User: The target is a bacterial DUF4253 domain-containing protein.

Target sequence: MQKQQKETIIPLLKTAEATRSYQTKYWFTYQDYLDPDDDFTDFVCERLEGKQPYLDLIQQVLAADQTAKIFVQVYGYEEYEHAAYTNTFVLSAETLLVLSRLSLSEIEHIFHAPEDIFPSDIGEERPDFAQQAFVVGEHGDLLPAETFIEEGHSAYYCWWD

Starting minibinder: DAELRAFVEPMIDKIAERKRAHRRRHVEERGYEPARPEKAGKLSARRREVLRPRLLEFFRKNAR

Predicted complex (target, then binder):
């Protein structure tokens, strides 16, 4: 994740927590979030170790639909402070957003195939799901999520508890 | 080293609490309880044993 993306998202999440307002959603491309070497981003699931299993699932979606766009929805953060260490900040996510021409059944087939890592919940988003969603671009700009939706796309959430 | 371990233990508890809070929000947004394939108590203990060494290593890498 780029420095400018971190500078944008940290105050937004702190404001959301302080105001208890969770209606605005913040997304990152899977490439920006699911870097296995990035300690700033965490995908929180009790069953999975690391980011690679999620990347493997994403590659199967892309193989089945070249037009698919996959994002990570951030839900929160942890902030750590200790006198002997630098201040550290970690994002937390547990949901993939999949824009695809595939049907719900095809998405379920892909995500349920691995026996140990299937999501706790899969479903289709409502048609208006992206009206209050933003992708944090690589330069730290907020891009309306609606601009990533192509004709024929449905939107799916894959959530790991 | 003992000081770092004592610092990390309450962080594991806080991470677990925040995860439960987010699970409640997911249920509220969707309007139903999702089916879950794992037993929460047993998996939560497994998660703690995974988290502890990760957090220790994370802070050792970010010393100074």
């Amino acid at each position: 994740m780029q420095k400018q993306q971190k500078e944008t998202i940290i105050p937004l999440l702190k404001t959301a927590e302080a105001t208890r307002s969770y209606q605005t959603k913040y997304w990152f491309t899977y490439q920006d979030y699911l870097d296995p070497d990035d300690d700033f981003t965490d995908f929180v699931c009790e069953r999975l170790e690391g980011k690679q299993p999620y990347l493997d699932l994403i590659q199967q979606v892309l193989a089945a639909d070249q037009t698919a766009k996959i994002f990570v929805q951030v839900y929160g953060y942890e902030e750590y402070e200790h006198a002997a260490y630098t201040n550290t900040f970690v994002l937390s996510a547990e949901t993939l957003l999949v824009l695809s021409r595939l049907s719900l059944s095809e998405i379920e087939h892909i995500f349920h195939a691995p026996e140990d890592i299937f999501p706790s919940d899969i479903g289709e988003e409502r048609p208006d799901f992206a009206q209050q969603a933003f992708v944090v671009g690589e330069h730290g700009d907020l891009l309306p999520a609606e601009t990533f939706i192509e004709e024929g796309h449905s939107a799916y959430y894959c959530w790991w508890d | 080293d003992a000081e770092l371990r004592a610092f990390v233990e309450p962080m594991i508890d806080k991470i677990a609490e925040r995860k439960r809070a987010h699970r409640r929000r997911h249920v509220e947004e969707r309007g139903y309880e999702p089916a879950r394939p794992e037993k929460a108590g047993k998996l939560s203990a497994r998660r703690r044993e995974v988290l502890r060494p990760r957090l220790l290593e994370f802070f050792r890498k970010n010393a100074r």

Expert: Every structure and binding outcome here is predicted, not measured.

User: Does R18E/A35Q/K61M damage the binder's interface?

Expert: No, binding likely holds. Binder Arg18 forms salt bridges with target Glu17 and Glu78, whereas Glu18 faces them with like charge. The other edits remove only marginal contacts. The contacts don't explain why the charge reversal is tolerated.

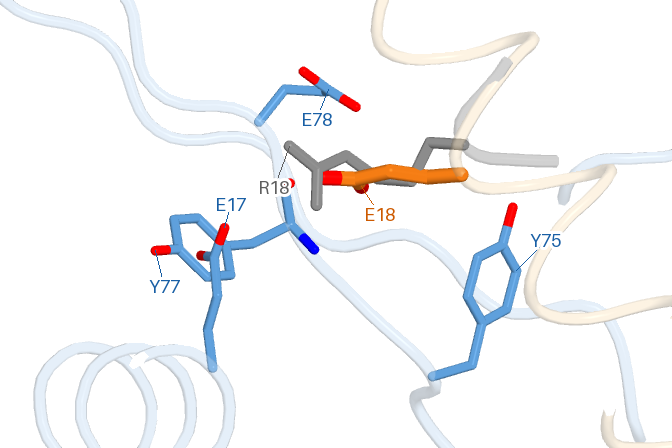
R18E near target Glu17 and Glu78, with the old side chain gray, the new one orange and target residues blue. Here and below, any dashes link polar atoms that lie close in one sampled model; the text goes by what most predictions agree on, which may be fewer bonds.

User: Is R23I/F58K/F59W better, worse or the same as the start?

Expert: About the same, by prediction. Binder Ile23 still lies against target Trp159 and Asp161, without arginine's salt bridge. Lys58 hydrogen-bonds to the target's Asp39 backbone, and Trp59 adds contact with target Thr88. Gains may offset losses.

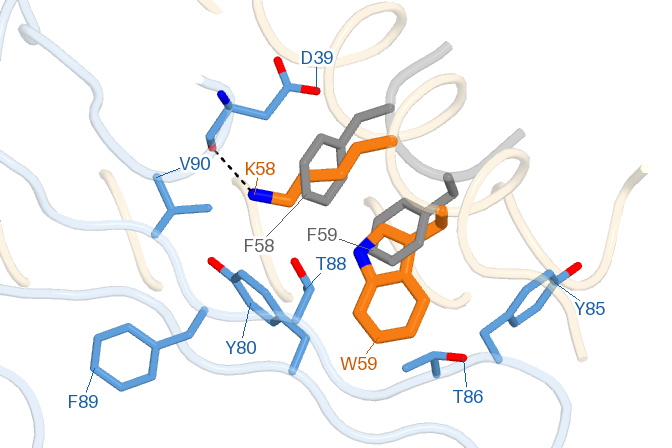
F58K/F59W near target Asp39, Tyr80, Tyr85 and Thr88.

User: Does R30I/A40Y/L43K bind more tightly or more loosely?

Expert: Neither; predicted affinity is similar. Binder Ile30 keeps contact with target Tyr157 but loses the salt bridge to Glu125. The new Tyr40 reaches target Arg47 and Phe118, perhaps compensating, while binder position 43 stays peripheral.

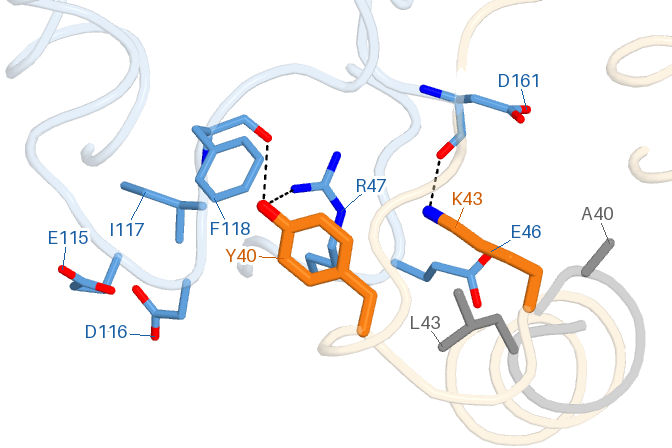
A40Y/L43K near target Glu46, Arg47 and Phe118, with the old binder overlaid on the new pose.

User: Does L4Y harm the interface?

Expert: No, binding is expected to hold. The side chain moves from target Tyr85 to His82, and the binder's tail loses backbone hydrogen bonds to target Ala84 and Thr86, at no evident cost.

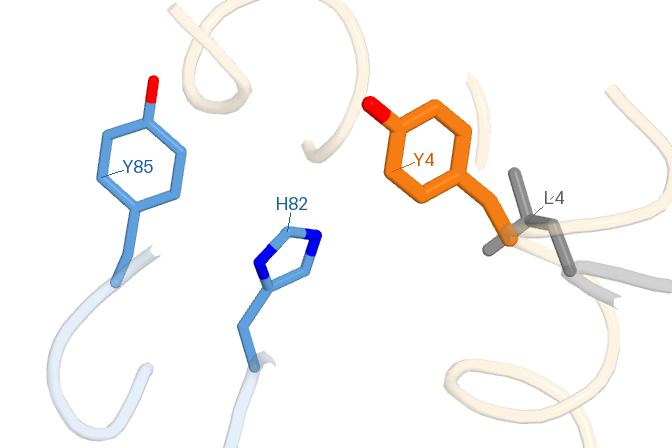
L4Y near target His82 and Tyr85.

User: How does I15P/A63V compare?

Expert: It is predicted to be about equal. Binder Pro15 keeps isoleucine's contact with target Glu78 and adds Val44, while binder Val63 meets target Tyr85 as alanine does. Proline usually strains a helix, but no net penalty shows.

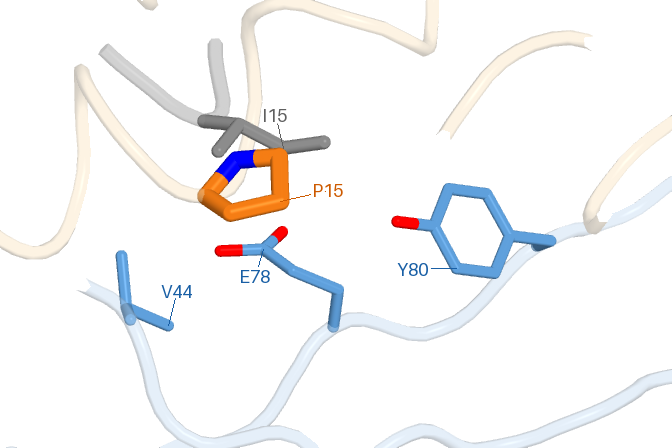
I15P near target Val44 and Glu78.

User: Is F59Y tighter or looser?

Expert: Neither, as modelled. The ring stays on target Tyr85, exchanging contact with Tyr80 for packing and a hydrogen bond with Thr88, apparently an even trade.

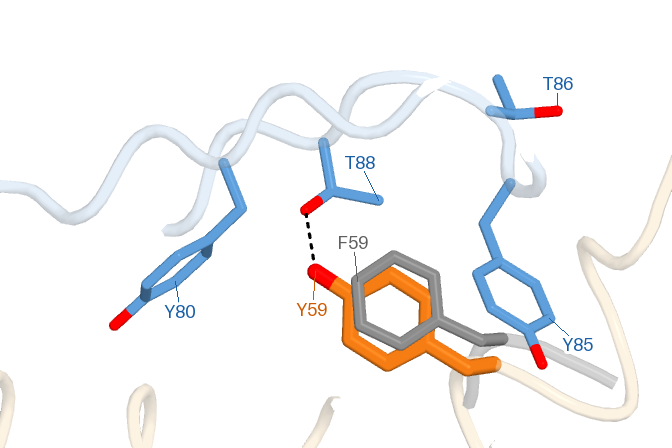
F59Y near target Tyr80, Tyr85 and Thr88.

User: Does A63M hurt binding?

Expert: No, it likely holds. Like alanine, methionine rests against target Tyr85, and its extra length finds no new partner. The start remains the best design so far.

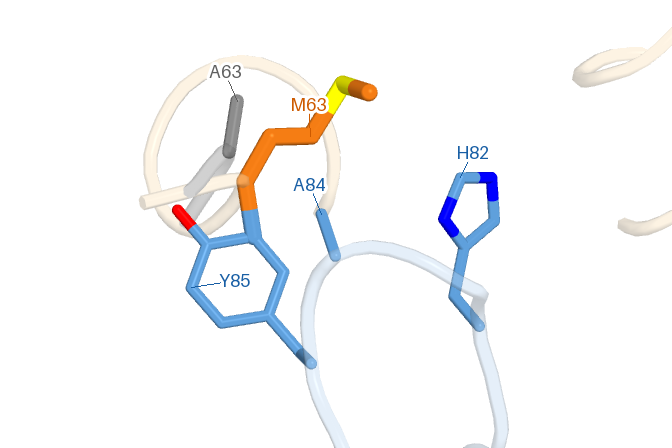
A63M near target Tyr85.

User: Is L4R/K14R better, worse or the same?

Expert: Better, by prediction. Binder Lys14 only grazes target Glu78, whereas Arg14 packs against it and forms a salt bridge, plausibly helped by its longer reach. Binder Arg4 replaces leucine's packing against target Tyr85 with a hydrogen bond. Both edits carry forward.

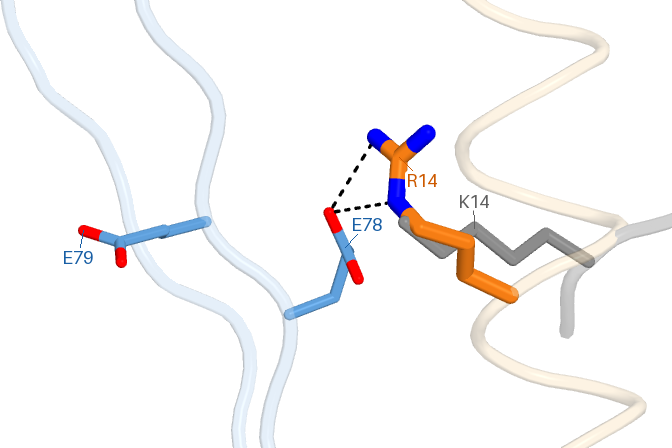
K14R near target Glu78 and Glu79.

User: Relative to that design, is the reversion R4L tighter or looser?

Expert: It is predicted to be looser. The hydrogen bond to target Tyr85 gives way to packing alone, suggesting that the bond helps in this design. Binder Arg4 stays.

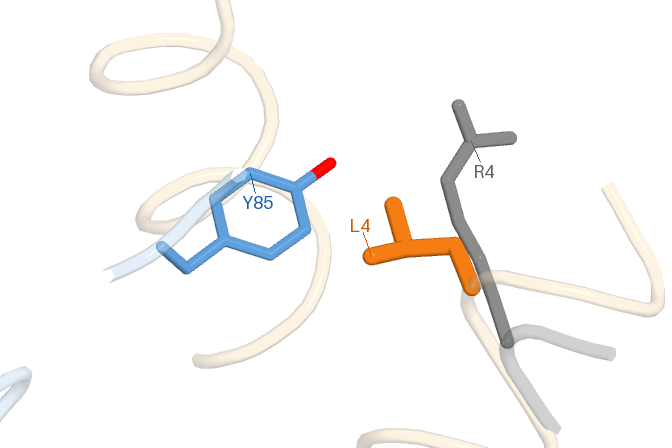
R4L beside target Tyr85.

User: Does R30V/R54E/F58Y damage the interface?

Expert: Yes, binding likely suffers badly. The mutant cannot be placed reliably on the target, so its contacts are unknown. Binder Val30 cannot keep arginine's salt bridge to target Glu125, and binder Glu54 may be repelled by the acidic surface, but no edit can be blamed individually.

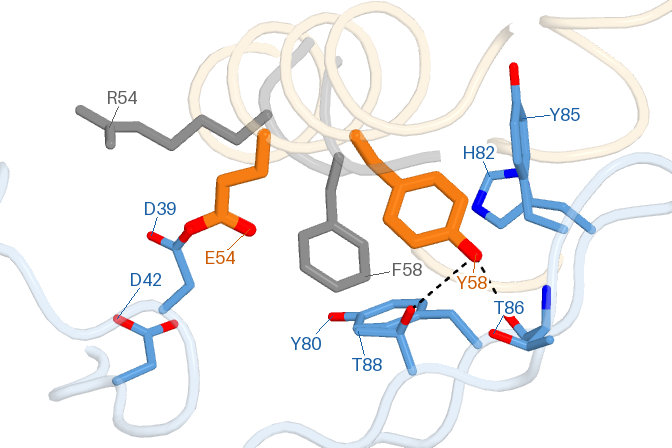
R54E/F58Y with target Asp39, Asp42 and Thr88.

User: How does R23F compare with the best design so far?

Expert: It is predicted to bind better. Binder Phe23 gives up the salt bridge to target Asp161 but still packs against that residue and Trp159, and an aromatic ring may suit the tryptophan. The backbones of binder Gly41 and Ser44 also gain hydrogen bonds to target Asp161 and Glu46. R23F is kept.

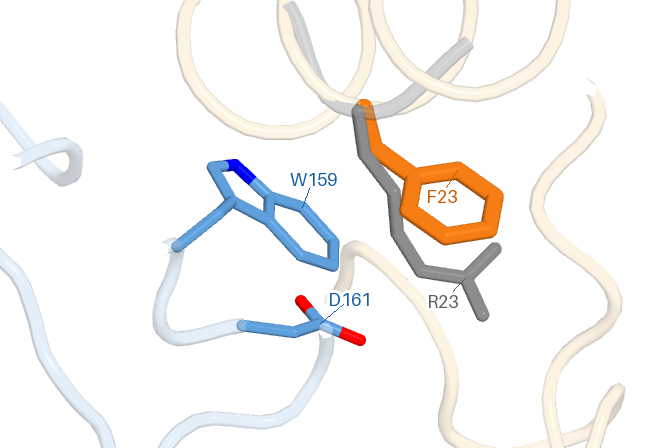
R23F near target Trp159 and Asp161.

User: Does F7Q/F59N tighten or loosen binding?

Expert: Neither; computed affinity is similar. Both smaller, polar side chains still touch target Tyr80 but lose the rings' other contacts. Binder Phe58 gains target Phe40 and Phe89, possibly compensating. Neither edit is kept.

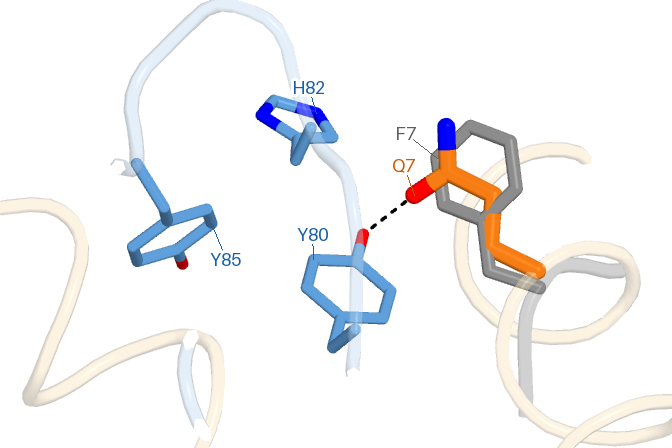
F7Q near target Tyr80, His82 and Tyr85.

User: Does F58L harm the interface?

Expert: No, it likely benefits binding. Leucine keeps contact with target Thr88 and exchanges Asp39 for Phe40, probably a better partner for a hydrophobic side chain. This mutant becomes the best design so far.

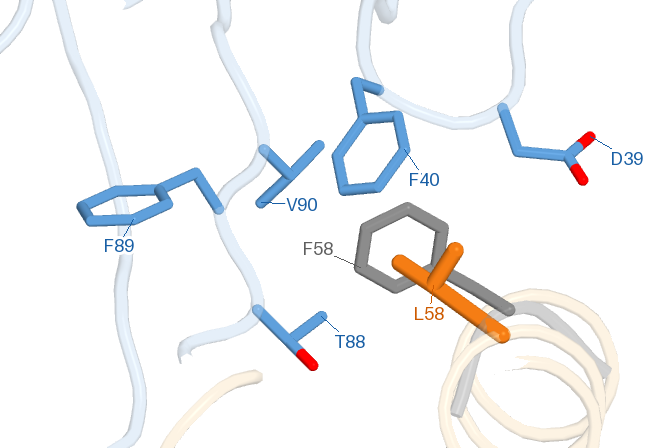
F58L near target Asp39, Phe40 and Thr88.

User: Is R4L better, worse or the same in this background?

Expert: About the same, by prediction. Leucine loses the hydrogen bond to target Tyr85 but still lies against it. Arginine's earlier advantage seems to depend on the surrounding design. The reversion is not adopted here.

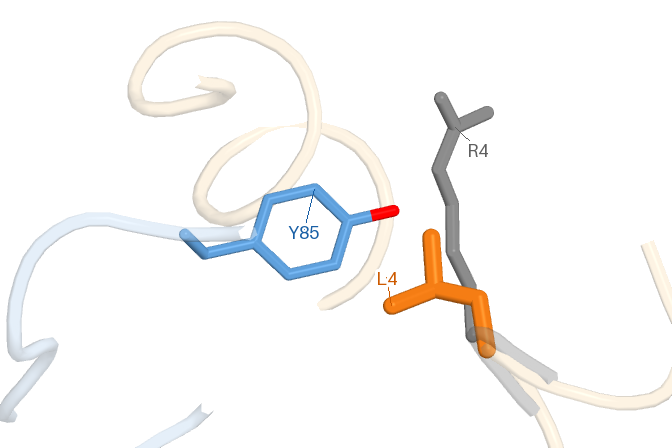
R4L beside target Tyr85.

User: Is R4L/F7L/F59G tighter or looser?

Expert: Tighter, as modelled. Binder Leu4 now touches target Tyr80 as well as Tyr85, while binder Leu7 keeps target His82 and Tyr85 but leaves Tyr80. With the ring at binder position 59 gone, the backbones of Gly59 and Leu55 hydrogen-bond to target Tyr80. Removing bulk may let that tyrosine settle closer, though the credit cannot be divided. All three edits carry forward.

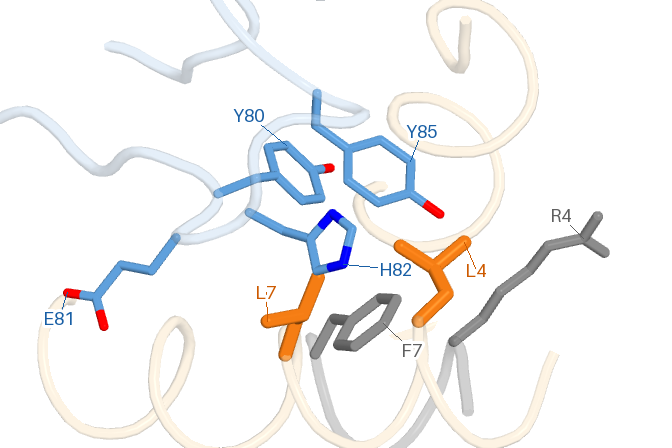
R4L/F7L near target Tyr80, His82 and Tyr85.

User: Does L7Y/M11N/N62Y damage that interface?

Expert: Yes, binding likely suffers. Binder Tyr7 adds hydrogen bonds to the target's Tyr80 and Glu81 backbone, but binder Asn11 loses methionine's contact with target Glu79, and position 62 merely stays on target Thr88. Binder Leu4, Arg14 and Leu58 also lose target Tyr80, Glu81 and Phe40, respectively, which may outweigh the new bonds.

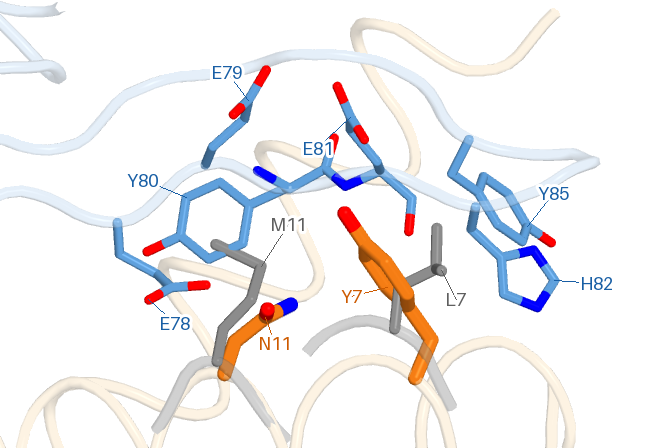
L7Y/M11N near target Glu79, Tyr80 and Glu81.

User: Is R18I better, worse or the same?

Expert: Worse, by prediction. Isoleucine touches target Tyr75 but cannot replace arginine's salt bridges to target Glu17 and Glu78 or its hydrogen bond to the Tyr77 backbone. Since the earlier mutant containing R18E is tolerated, these bonds may matter only in some backgrounds.

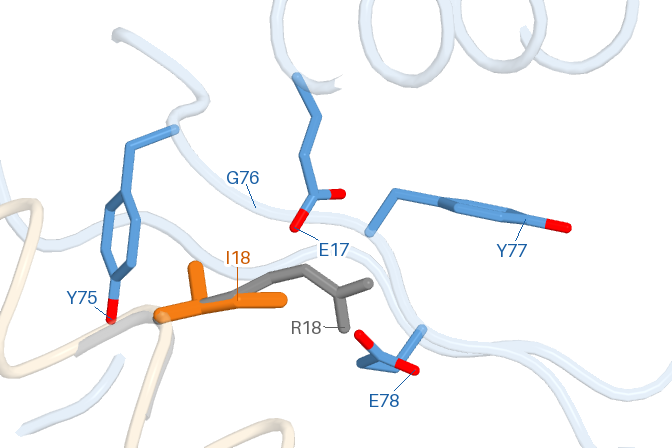
R18I near target Glu17, Tyr75 and Glu78.

User: Does M11Y bind more tightly or more loosely?

Expert: It is expected to bind more loosely. Tyrosine keeps methionine's packing partners and adds hydrogen bonds to the target backbone at Glu78, Thr88 and Val90. However, binder Gly59 loses its bond to target Tyr80, and binder Asn62 leaves target Thr88. The rigid ring may displace its neighbours.

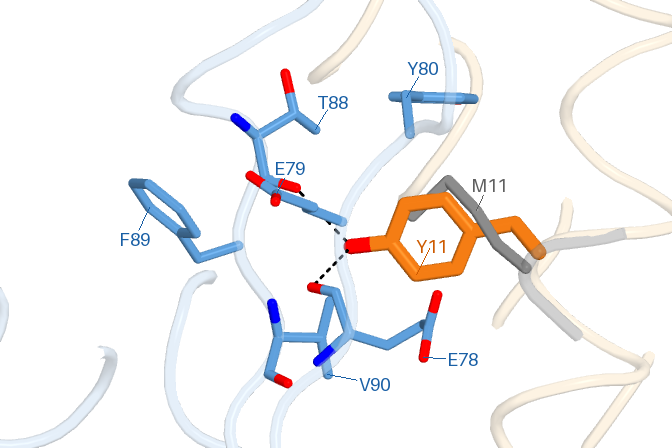
M11Y near target Glu78, Tyr80, Thr88 and Val90.

User: Does I15F/S44K hurt the interface?

Expert: Yes, predicted binding falls sharply. Binder Phe15 stays against target Glu78, but binder Lys44 loses serine's hydrogen bonds to target Glu46. Nearby, binder Gly41 and Arg47 lose their bonds to target Asp161 and Asp42. The binder's loop may be dislodged, though either edit could be responsible.

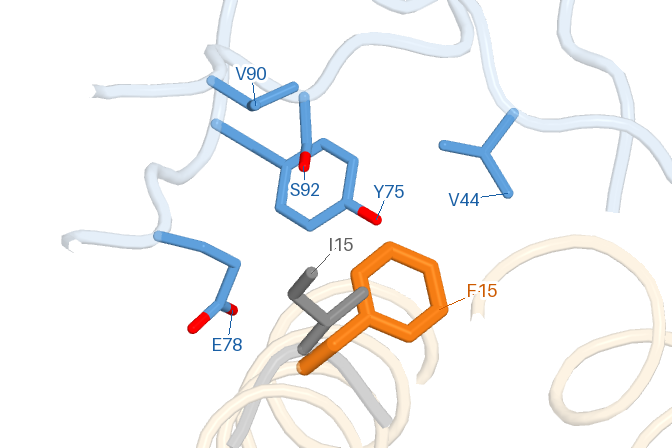
I15F near target Val44, Tyr75 and Glu78.

User: Which design is best overall?

Expert: The mutant carrying F7L/K14R/R23F/F58L/F59G, with position 4 back to leucine. It is predicted to bind far better than the start, with a confidently modelled interface.

Its sequence: DAELRALVEPMIDRIAERKRAHFRRHVEERGYEPARPEKAGKLSARRREVLRPRLLELGRKNAR

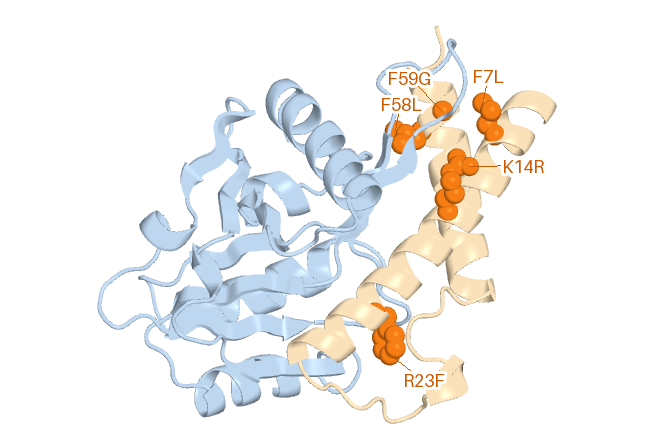
The final complex, with the target pale blue, the binder pale orange and side chains that differ from the start as orange spheres.

User: What does this target want from a binder?

Expert: The predictions favor positive side chains facing its acidic surface. Binder Arg14 and Arg18 pair with target Glu78 and, respectively, Glu81 and Glu17, while binder Arg47 and Arg54 meet target Asp42 and Glu49. The aromatic patches favor hydrophobic partners: phenylalanine at binder position 23 against target Trp159, and leucine at 58 against target Phe40.

Around target Tyr80 and Tyr85, the favored binder combination is compact or flexible: Leu4, Leu7, Met11 and Gly59, with the backbone accessible for hydrogen bonding. In the binder's loop, Ser44 supplies a small polar partner for target Glu46.

The predictions disfavor tyrosine at binder position 11, isoleucine at 18 and L7Y/M11N/N62Y, and most strongly the combinations I15F/S44K and R30V/R54E/F58Y. Extra hydrogen bonds do not appear to help when they come at the cost of neighbouring contacts.